Editing an antibody Fv against the RecR Toprim domain

The target is the Toprim domain of recombination protein RecR from Ureaplasma parvum serovar 3.

Target sequence: TKLMIVTTNEDLERIESANIYNGLYHITNGEISLRKNVVIEHTNIKTIKERVLNGSFKEIIIATSYTHDGEVTADYIIRMLEDIKDLQIYRIGFGIP

Starting binder, numbered sequentially along each of its heavy and light chains: VH: QVQLQESGPGLVKPSETLSLTCTVSGFPIIGNNWHWVRQAPGKGLEWLGVIRNGGITEYNTPFTSRLTISVDTSKNQFSLKLSSVTAADTAVYYCARSLTAYLDHWGQGTLVTVSS VL: EIVLTQSPDFQSVTPKEKVTITCRASQSIDDGLHWYQQKPDQSPKLLIKHASILLSGIPSRFSGSGSGTDFTLTINSLEAEDAATYYCQQSYDSLYTFGQGTKLEIK

Predicted structure:
Amino acid sequence: TKLMIVTTNEDLERIESANIYNGLYHITNGEISLRKNVVIEHTNIKTIKERVLNGSFKEIIIATSYTHDGEVTADYIIRMLEDIKDLQIYRIGFGIP
Amino acid sequence: QVQLQESGPGLVKPSETLSLTCTVSGFPIIGNNWHWVRQAPGKGLEWLGVIRNGGITEYNTPFTSRLTISVDTSKNQFSLKLSSVTAADTAVYYCARSLTAYLDHWGQGTLVTVSS
Amino acid sequence: EIVLTQSPDFQSVTPKEKVTITCRASQSIDDGLHWYQQKPDQSPKLLIKHASILLSGIPSRFSGSGSGTDFTLTINSLEAEDAATYYCQQSYDSLYTFGQGTKLEIK
């Protein structure tokens, strides 16, 4: 019922090793970045909405970095999901469960 | 519906500690970022700091030695303590929420006057 | 510290006119710039996020543009209710800063 959105497989492994999360993951493989010229098509972000619509998720946890790029990415995801009813969206950063 | 409400003494003596609490309804404290912003009479907005998930705090540079922001998850509250106040700390104090990078929910603000 | 400098500090304006407010950052902040409106005796209200994205419920006469160091808030046809002080805020750096504010008054 929970989906955690992480940027890389390494981030997933860190969270798993801390043994603090018991849910599913979505790995974006990057963050949107004007500075680095990373657009959404370079990432696995667009598939999040279909996965949420086809699943039974009630909580979305956005665990992109606490940098500008990570916050832009988080905001894009929030906007993409905002029309989905009964969905709670949370924000965390790495190193802090 | 999200509501943030500041509370605390409206008058604080110089050299003492200003202490405010923000009570949050409609969102859990966990999973959000919680900010304090102040505004001296007739002046602009001044960002004081934030407490993020996991207790990570960041304080605006002039306040690093005097400011503490903390969370009480059991009461769904976060608070501000500003030590060694002077008349320059007289302001309306706002609590605010961010999920990402901007302050999308604000309290109504509470005036705190520092005076003998 | 990233300093945001708004221009003008104060402007007296006539309804129906186009109003432009600028915000200049002391370094590039990409699109990490957000605009707020504060009416007298009220809390600030978020209008525009990430330089150009208008919040739901905000009238379409408001728009924002810019990236890097130079940002603009435009009110295309001013209404009397738009009399307020406007602030820009950057989030590019984790230590947020606000511009000094631009006060708009109705003539």
């Amino acid at each position: 019922t929970k989906l955690m959105i992480v940027t890389t497989n390494e981030d997933l492994e860190r969270i798993e090793s801390a043994n603090i999360y018991n849910g599913l993951y979505h790995i974006t493989n990057g963050e949107i970045s004007l500075r680095k010229n990373v657009v959404i098509e370079h990432t696995n972000i667009k598939t999040i909405k279909e996965r949420v619509l086809n699943g039974s998720f009630k909580e979305i946890i956005i665990a992109t970095s606490y940098t500008h790029d990570g916050e832009v990415t988080a905001d894009y995801i929030i906007r993409m999901l905002e029309d989905i009813k009964d969905l709670q969206i949370y924000r965390i950063g790495f190193g802090i469960p | 519906q999200v509501q943030l409400q500041e509370s605390g003494p409206g008058l604080v003596k110089p050299s003492e500690t200003l202490s405010l609490t923000c009570t949050v309804s409609g969102f859990p404290i966990i999973g959000n970022n919680w900010h304090w912003v102040r505004q001296a009479p007739g002046k602009g907005l001044e960002w004081l700091g934030v407490i993020r998930n996991g207790g990570i705090t960041e304080y605006n540079t002039p306040f690093t030695s005097r400011l503490t922001i903390s969370v009480d998850t059991s009461k769904n509250q976060f608070s501000l303590k500003l030590s060694s106040v002077t008349a320059a700390d007289t302001a309306v104090y706002y609590c605010a929420r961010s999920l990402t990078a901007y302050l999308d929910h604000w309290g109504q603000g509470t005036l705190v006057t520092v005076s003998s | 510290e990233i300093v945001l400098t708004q221009s003008p500090d104060f402007q007296s304006v006539t309804p129906k006119e186009k109003v432009t407010i600028t915000c200049r950052a002391s370094q590039s902040i990409d699109d990490g710039l957000h605009w707020y409106q504060q009416k007298p005796d009220q809390s600030p209200k978020l209008l525009i996020k990430h330089a150009s994205i208008l919040l739901s419920g905000i009238p379409s006469r408001f728009s924002g543009s810019g990236s890097g160091t130079d940002f603009t808030l435009t009110i295309n046809s001013l209404e009397a209710e738009d009399a307020a002080t406007y602030y820009c805020q950057q989030s590019y750096d984790s230590l947020y800063t606000f511009g000094q504010g631009t006060k708009l008054e109705i003539k």

All structures and binding outcomes here are computed predictions, not laboratory measurements.

Round 1 edits heavy Thr100 to Pro, heavy Tyr102 to Ala and light Asp31 to Thr. In the starting design, the first baseline, the threonine rests against target Glu71, Ala74 and Asp75, the tyrosine hydrogen-bonds to target Asp75, and the aspartate to target His68. Is the variant predicted to bind more tightly or more loosely?

Result: Far more loosely. No reliable bound structure emerges. Removing several polar contacts may be responsible, but no single edit can be blamed.

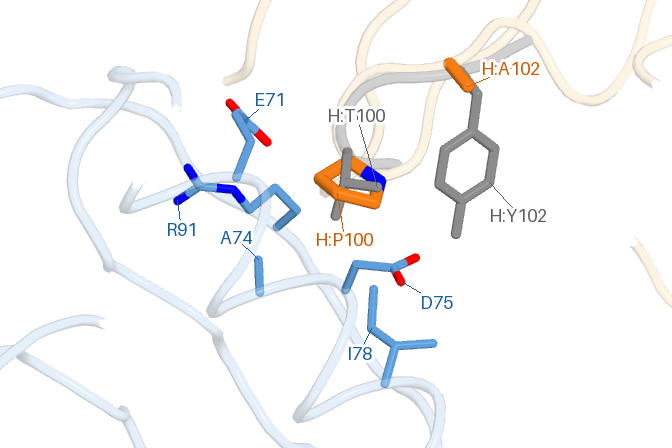
Heavy Thr100 to Pro and Tyr102 to Ala, with old side chains gray, new ones orange, and target residues including Glu71, Ala74 and Asp75 blue. Dashes in these pictures mark polar contacts in a single prediction; the text goes by what most predictions agree on, which may be fewer bonds.

Round 2 edits heavy Ile56 to Tyr, light Asp30 to Lys and light Asp31 to Gln. The isoleucine touches target Ile96, and both aspartates meet target Leu34 and His68, with light Asp30 near the similarly charged target Asp69. How is this variant expected to fare?

Result: Much worse. It cannot be placed on the target with confidence, so any attraction between the lysine and target Asp69 seems insufficient to carry this combination.

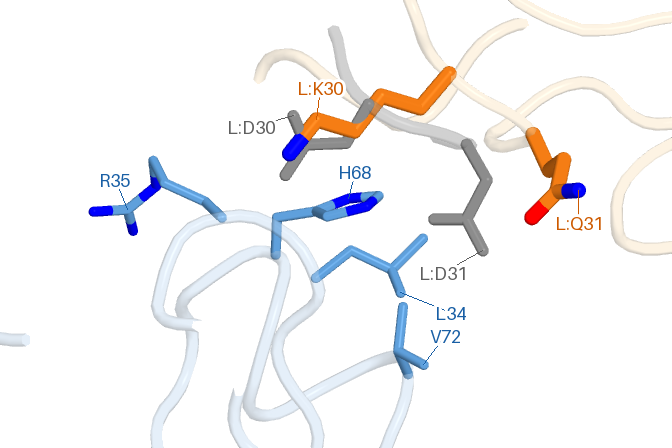
Light Asp30 to Lys and Asp31 to Gln, with target Leu34, Arg35, His68 and Val72.

Round 3 edits heavy Pro28 to Ser and light Ile53 to Thr. The proline lies against target Tyr90, while the isoleucine grazes target Arg79. Is predicted binding weaker or stronger?

Result: Weaker. The serine finds no lasting partner, the threonine still only grazes target Arg79, and heavy Thr100 slips off target Glu71. Losing the ring contact is a plausible cost, though neither edit is tested alone.

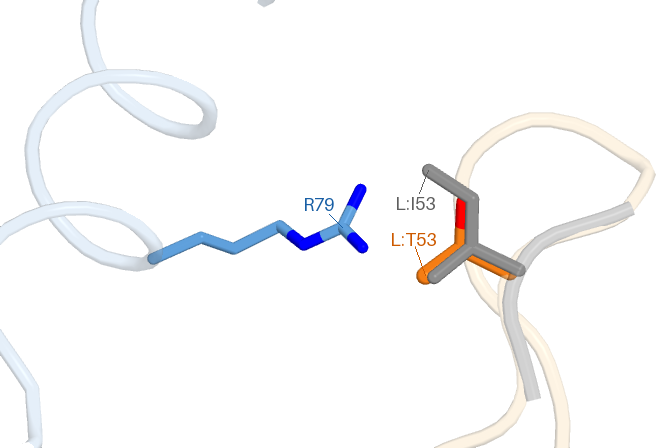
Light Ile53 to Thr beside target Arg79.

Round 4 edits heavy Leu99 to Lys in CDR-H3, where the leucine nestles against target Ile78, Tyr90 and Arg91. Does this leave predicted binding intact?

Result: Yes, essentially untouched, and the baseline stays. The lysine retains target Ile78 and hydrogen-bonds to the backbone of target Ile89. Elsewhere, light Asp30 gains a bond to the backbone of target Arg35, while light Lys49 and His50 lose their packing against target Asp75. Gains and losses may cancel.

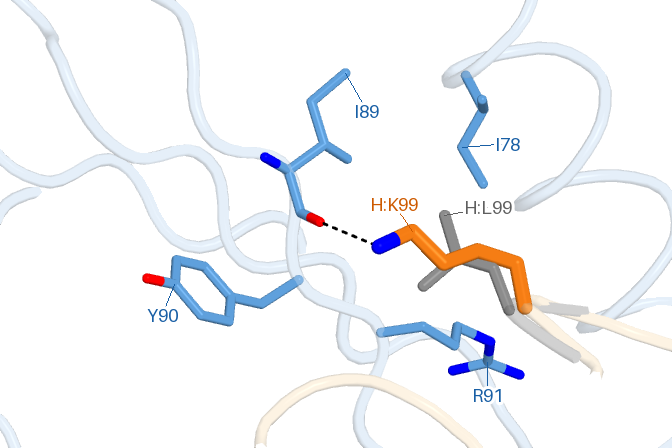
Heavy Leu99 to Lys among target Ile78, Ile89, Tyr90 and Arg91.

Round 5 edits heavy Arg52 to His and light Ile53 to Tyr. The arginine leans on target Tyr66 and forms a salt bridge with target Glu71; the isoleucine just reaches target Arg79. Is the pair positive, negative or null for predicted affinity?

Result: Null, most likely, so neither edit is kept. Histidine holds target Tyr66 without the salt bridge, and tyrosine settles against target Arg79. Either the new contact offsets the loss, or that bridge contributes little.

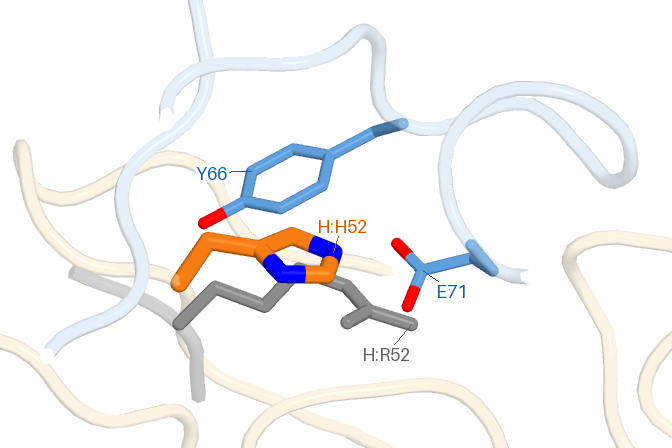
Heavy Arg52 to His, with target Tyr66 and Glu71.

Round 6 edits heavy Gly54 to Leu in CDR-H2, where the glycine brushes target Ile96. Is modelled binding tighter or looser than the baseline's?

Result: Neither; it is about the same, and glycine stays. The leucine makes no consistent contact, suggesting room for a side chain but nothing for it to grip in this design.

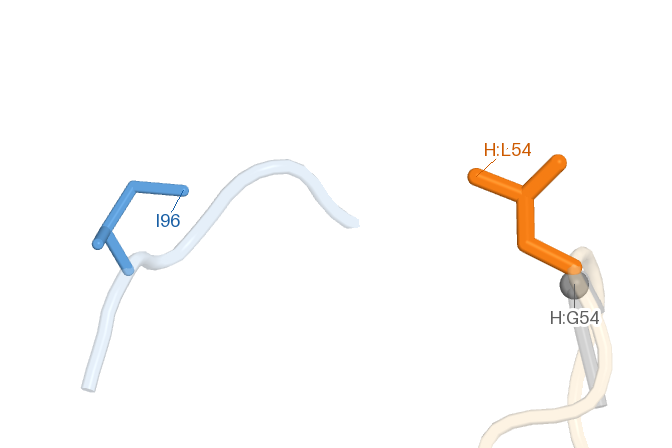
Heavy Gly54 to Leu, with target Ile96.

Round 7 edits heavy Thr100 to Ile. The threonine sits on the target helix bearing Glu71, Ala74 and Asp75. How does the variant fare in the prediction?

Result: Far worse, with no dependable binding arrangement. Isoleucine removes the hydroxyl and adds bulk. With proline also part of a large loss in round 1, this acidic stretch appears to prefer a small polar residue.

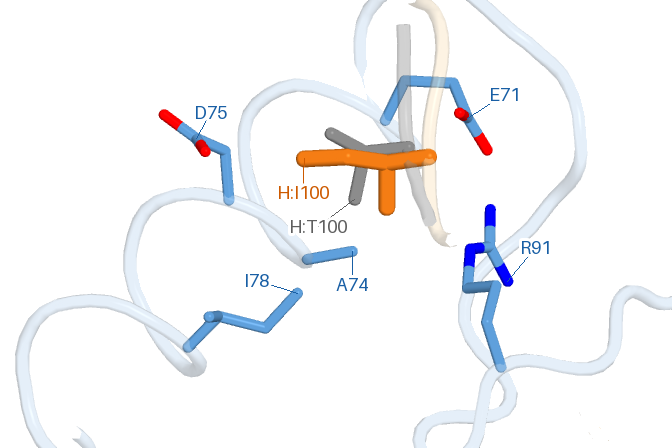
Heavy Thr100 to Ile, with target Glu71, Ala74, Asp75 and Ile78.

Round 8 edits heavy Asn53 to Tyr and light Asp30 to Arg. The asparagine contacts target Ile92, and the aspartate target Leu34 and His68. Weaker or stronger, as computed?

Result: Much weaker, and the binder's placement is uncertain. The tyrosine might crowd its site, or a long basic side chain might suit light position 30 poorly, as round 2 would also allow. This pair cannot separate the two explanations.

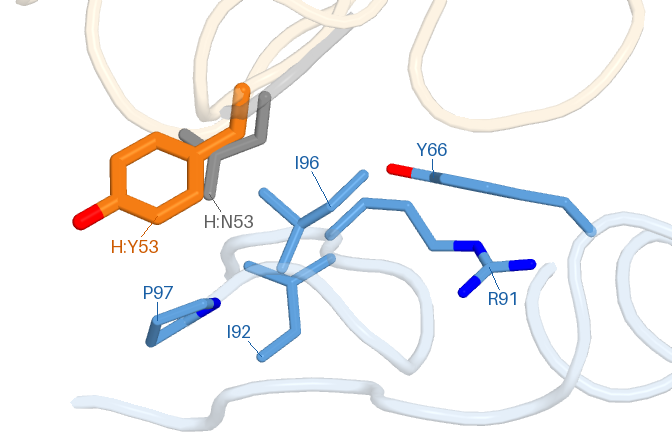
Heavy Asn53 to Tyr, overlaid on the baseline's pose, with target Tyr66, Arg91, Ile92 and Ile96.

Round 9 edits heavy Tyr102 to His and the framework residue light Lys49 to Arg. Both old residues engage target Asp75, the tyrosine by a hydrogen bond and the lysine by a salt bridge. Does predicted binding survive?

Result: Yes, and it improves, so both edits enter the baseline. The histidine hardly reaches target Asp75, while the arginine maintains the salt bridge and also lies against target Arg79 despite their like charges. Its broad guanidinium group may fit this surface better, but the credit belongs to the pair.

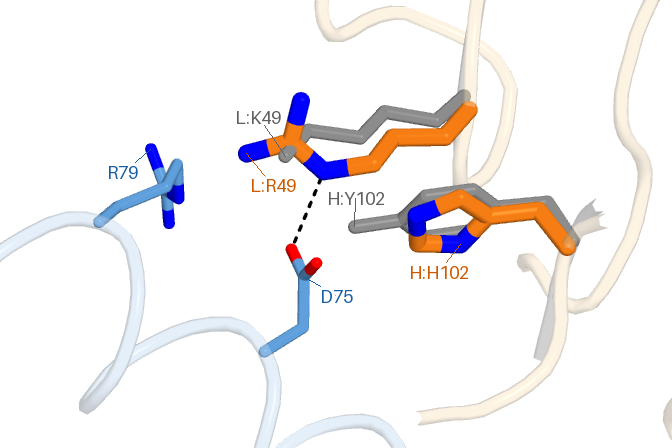
Light Lys49 to Arg and heavy Tyr102 to His, with target Asp75 and Arg79.

Round 10 edits heavy Gly54 to Leu, light Asp30 to Glu and light His50 to Arg. In this baseline the glycine has no stable contact, the aspartate merely lies near target Asp69, and the histidine touches target Val72 and Asp75. Positive, negative or null for computed affinity?

Result: Positive, most likely, and all three are carried forward. The leucine meets target Phe94, the glutamate reaches target Leu34 and His68, and the arginine preserves the histidine's contacts while adding a salt bridge to target Asp75. Heavy Thr100 also gains a hydrogen bond to that aspartate. Added packing and charge pairing could both contribute.

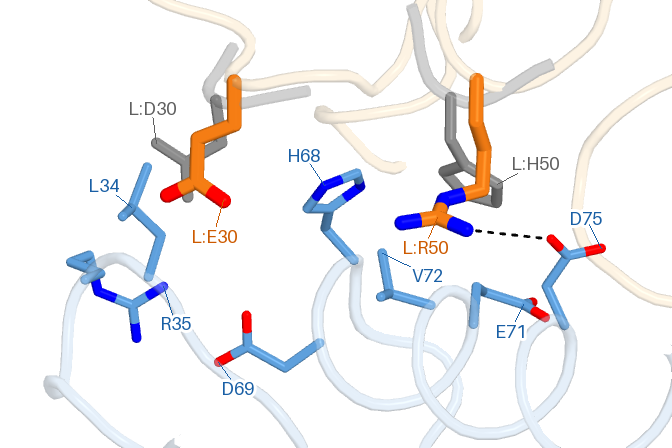
Light Asp30 to Glu and His50 to Arg, with target Leu34, His68, Asp69, Val72 and Asp75.

Round 11 edits light Glu30 to Asp, restoring the original CDR-L1 residue. The glutamate rests on target Leu34 and His68, near Asp69. Is tighter or looser binding predicted?

Result: Looser, so glutamate stays. Aspartate keeps target His68 but falls short of Leu34. The charge is unchanged, so glutamate's extra methylene probably helps through reach, which supports a share for that edit in the previous gain.

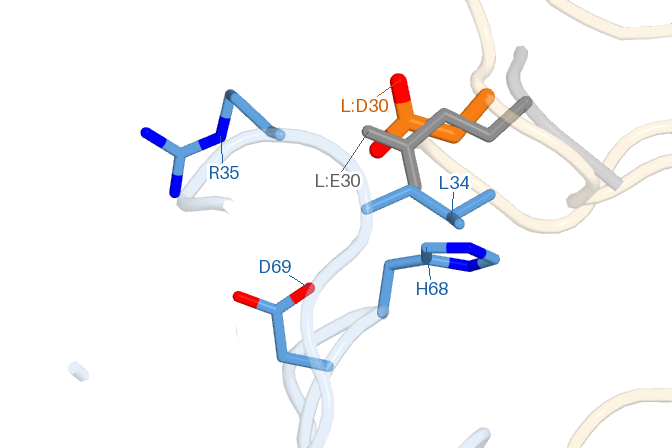
Light Glu30 to Asp, with target Leu34, Arg35, His68 and Asp69.

Round 12 edits light Asp31 to Gln. The aspartate hydrogen-bonds to target His68. How is the variant expected to fare against the baseline?

Result: Worse. Glutamine finds no steady partner. Light Glu30 picks up a bond to target His68, but heavy Thr100 loses its bond to target Asp75 and heavy Ala101 leaves target Glu71. A short carboxylate seems better placed to hold the histidine than a longer, neutral amide.

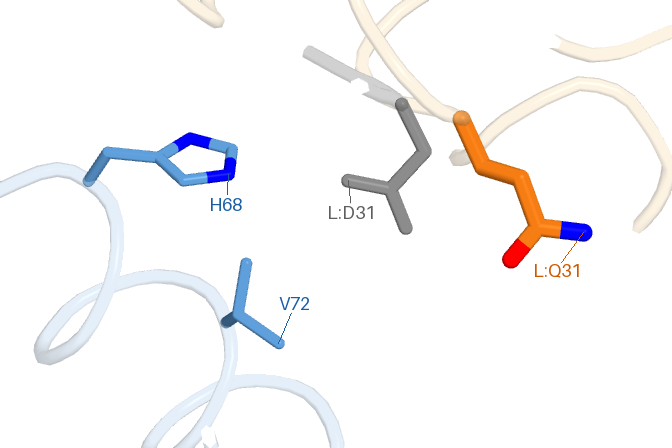
Light Asp31 to Gln, with target His68 and Val72.

Round 13 edits heavy Arg52 to Asn and light Ile29 to Met. The arginine lies against target Tyr66, and the isoleucine skims target His68. Is modelled binding weaker or stronger?

Result: Far weaker. Asparagine loses target Tyr66 and only brushes Gly93, while methionine remains marginal at target His68. Histidine kept the tyrosine contact and was tolerated in round 5, so its loss is the likelier cause, though an effect of methionine cannot be excluded.

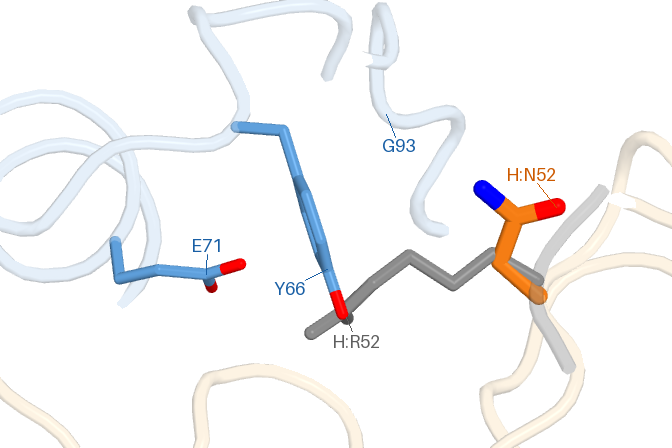
Heavy Arg52 to Asn, with target Tyr66, Glu71 and Gly93.

Round 14 edits heavy Ala101 to Gly in CDR-H3, where the alanine touches target Glu71. Does this leave computed binding intact?

Result: No, it impairs it severely. The glycine backbone hydrogen-bonds to target Glu71, so the contacts do not explain the drop. Removing the methyl group may make the loop too flexible.

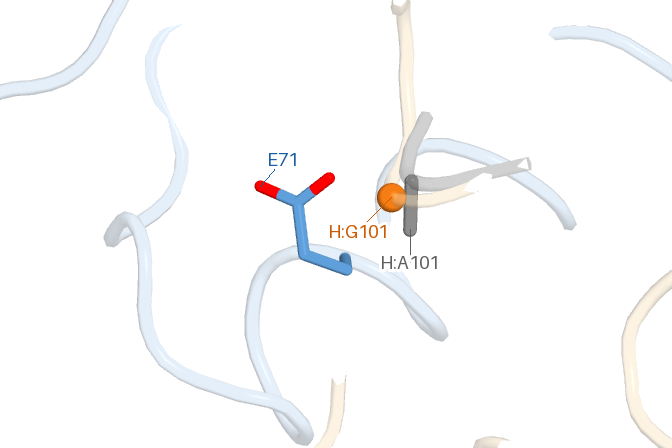
Heavy Ala101 to Gly beside target Glu71.

Round 15 edits heavy Ala101 to Tyr, placing an aromatic ring where alanine meets target Glu71. Is that positive, negative or null for predicted affinity?

Result: Negative, most likely. Tyrosine still touches target Glu71, but heavy Thr100 disengages from target Asp75, and light Glu30 from target Leu34. The ring may shift the interface; considered alongside glycine, it suggests that alanine offers some stiffness without much bulk.

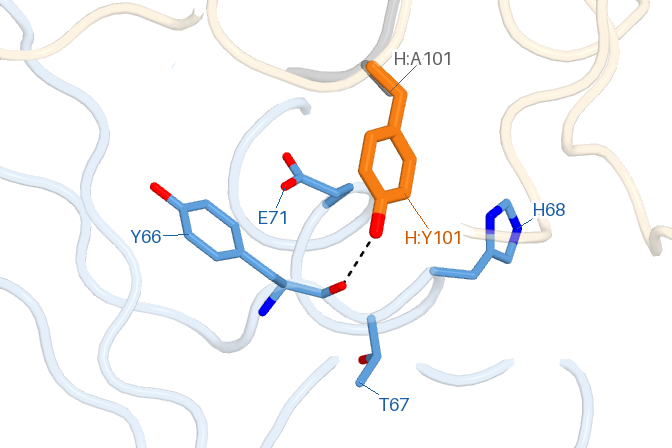
Heavy Ala101 to Tyr, with target Tyr66, Thr67, His68 and Glu71.

Round 16 edits heavy Leu99 to Lys, as in round 4 but on the current baseline. The leucine still contacts target Ile78, Tyr90 and Arg91. Is the variant expected to bind more tightly or more loosely?

Result: More tightly, and it becomes the baseline. Lysine again bonds to the backbone of target Ile89, now retaining both Ile78 and Arg91. Heavy Leu54, Ile56 and Thr100 gain contacts with target Ile92, Tyr66 and Glu71 respectively, although heavy Thr100 gives up its hydrogen bond and heavy Ala101 its packing. Lysine's carbon chain probably stands in for leucine while its amine adds a bond. The same edit was neutral earlier, so its value appears to depend on the surrounding design.

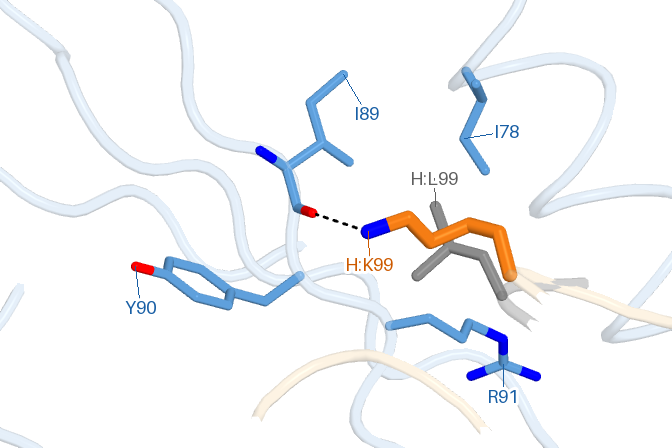
Heavy Leu99 to Lys, with target Ile78, Ile89, Tyr90 and Arg91.

Round 17 edits light Glu30 to Arg, reversing the charge of a residue that touches target Leu34 and His68 and lies near target Asp69. How does it fare in the prediction?

Result: Far worse, with no trustworthy bound structure to explain why. This single edit echoes the basic replacements in rounds 2 and 8. Nearby target Arg35 and Lys36 may repel a positive charge more than Asp69 attracts it.

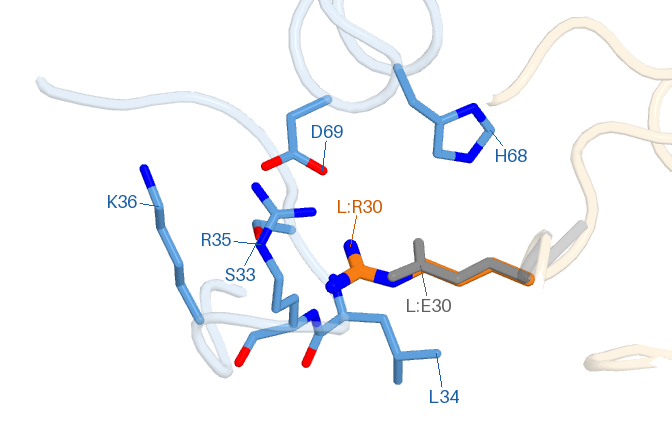
Light Glu30 to Arg, overlaid on the baseline's pose, with target Leu34, Arg35, Lys36, His68 and Asp69.

The best design overall comes from round 16. It carries heavy Gly54 to Leu, Leu99 to Lys and Tyr102 to His, with light Asp30 to Glu, Lys49 to Arg and His50 to Arg. Its interface is modelled with confidence, and it is predicted to bind far better than the start.

Final binder: VH: QVQLQESGPGLVKPSETLSLTCTVSGFPIIGNNWHWVRQAPGKGLEWLGVIRNLGITEYNTPFTSRLTISVDTSKNQFSLKLSSVTAADTAVYYCARSKTAHLDHWGQGTLVTVSS VL: EIVLTQSPDFQSVTPKEKVTITCRASQSIEDGLHWYQQKPDQSPKLLIRRASILLSGIPSRFSGSGSGTDFTLTINSLEAEDAATYYCQQSYDSLYTFGQGTKLEIK

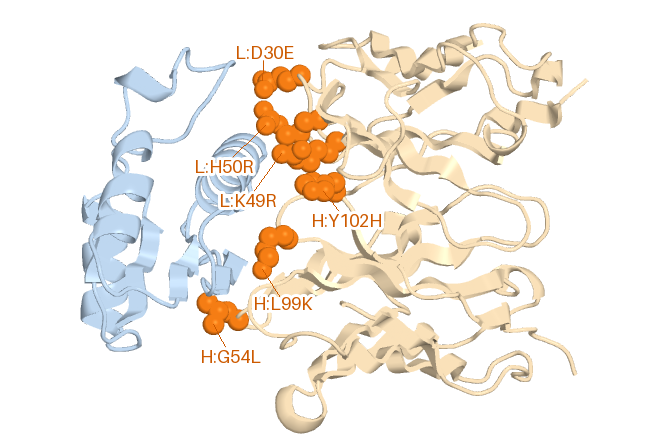
The whole final complex, with the target pale blue, the binder pale orange, and side chains that differ from the start as orange spheres.

What does this target want from a binder? Along the target helix from Glu71 to Asp75, the predictions favor a small polar threonine at heavy 100, a compact alanine at heavy 101, and arginines at light 49 and 50 pairing with target Asp75, though each arginine was tested only alongside other edits. Around target Leu34 and His68 they favor acids: glutamate at light 30 for reach and aspartate at light 31 for its hydrogen bond.

Along target Ile89 to Phe94, the favored design combines packing with hydrogen bonds to the backbone. Heavy Lys99 bonds to target Ile89, heavy Gly31 and Asn53 bond to target Arg91, and heavy Leu54 covers target Ile92 and Phe94. Heavy 52 appears to need a side chain that can lie against target Tyr66, as arginine and histidine do.

The predictions argue against basic residues at light 30, glutamine at light 31, nonpolar replacements like isoleucine at heavy 100, and either glycine or a large ring at heavy 101.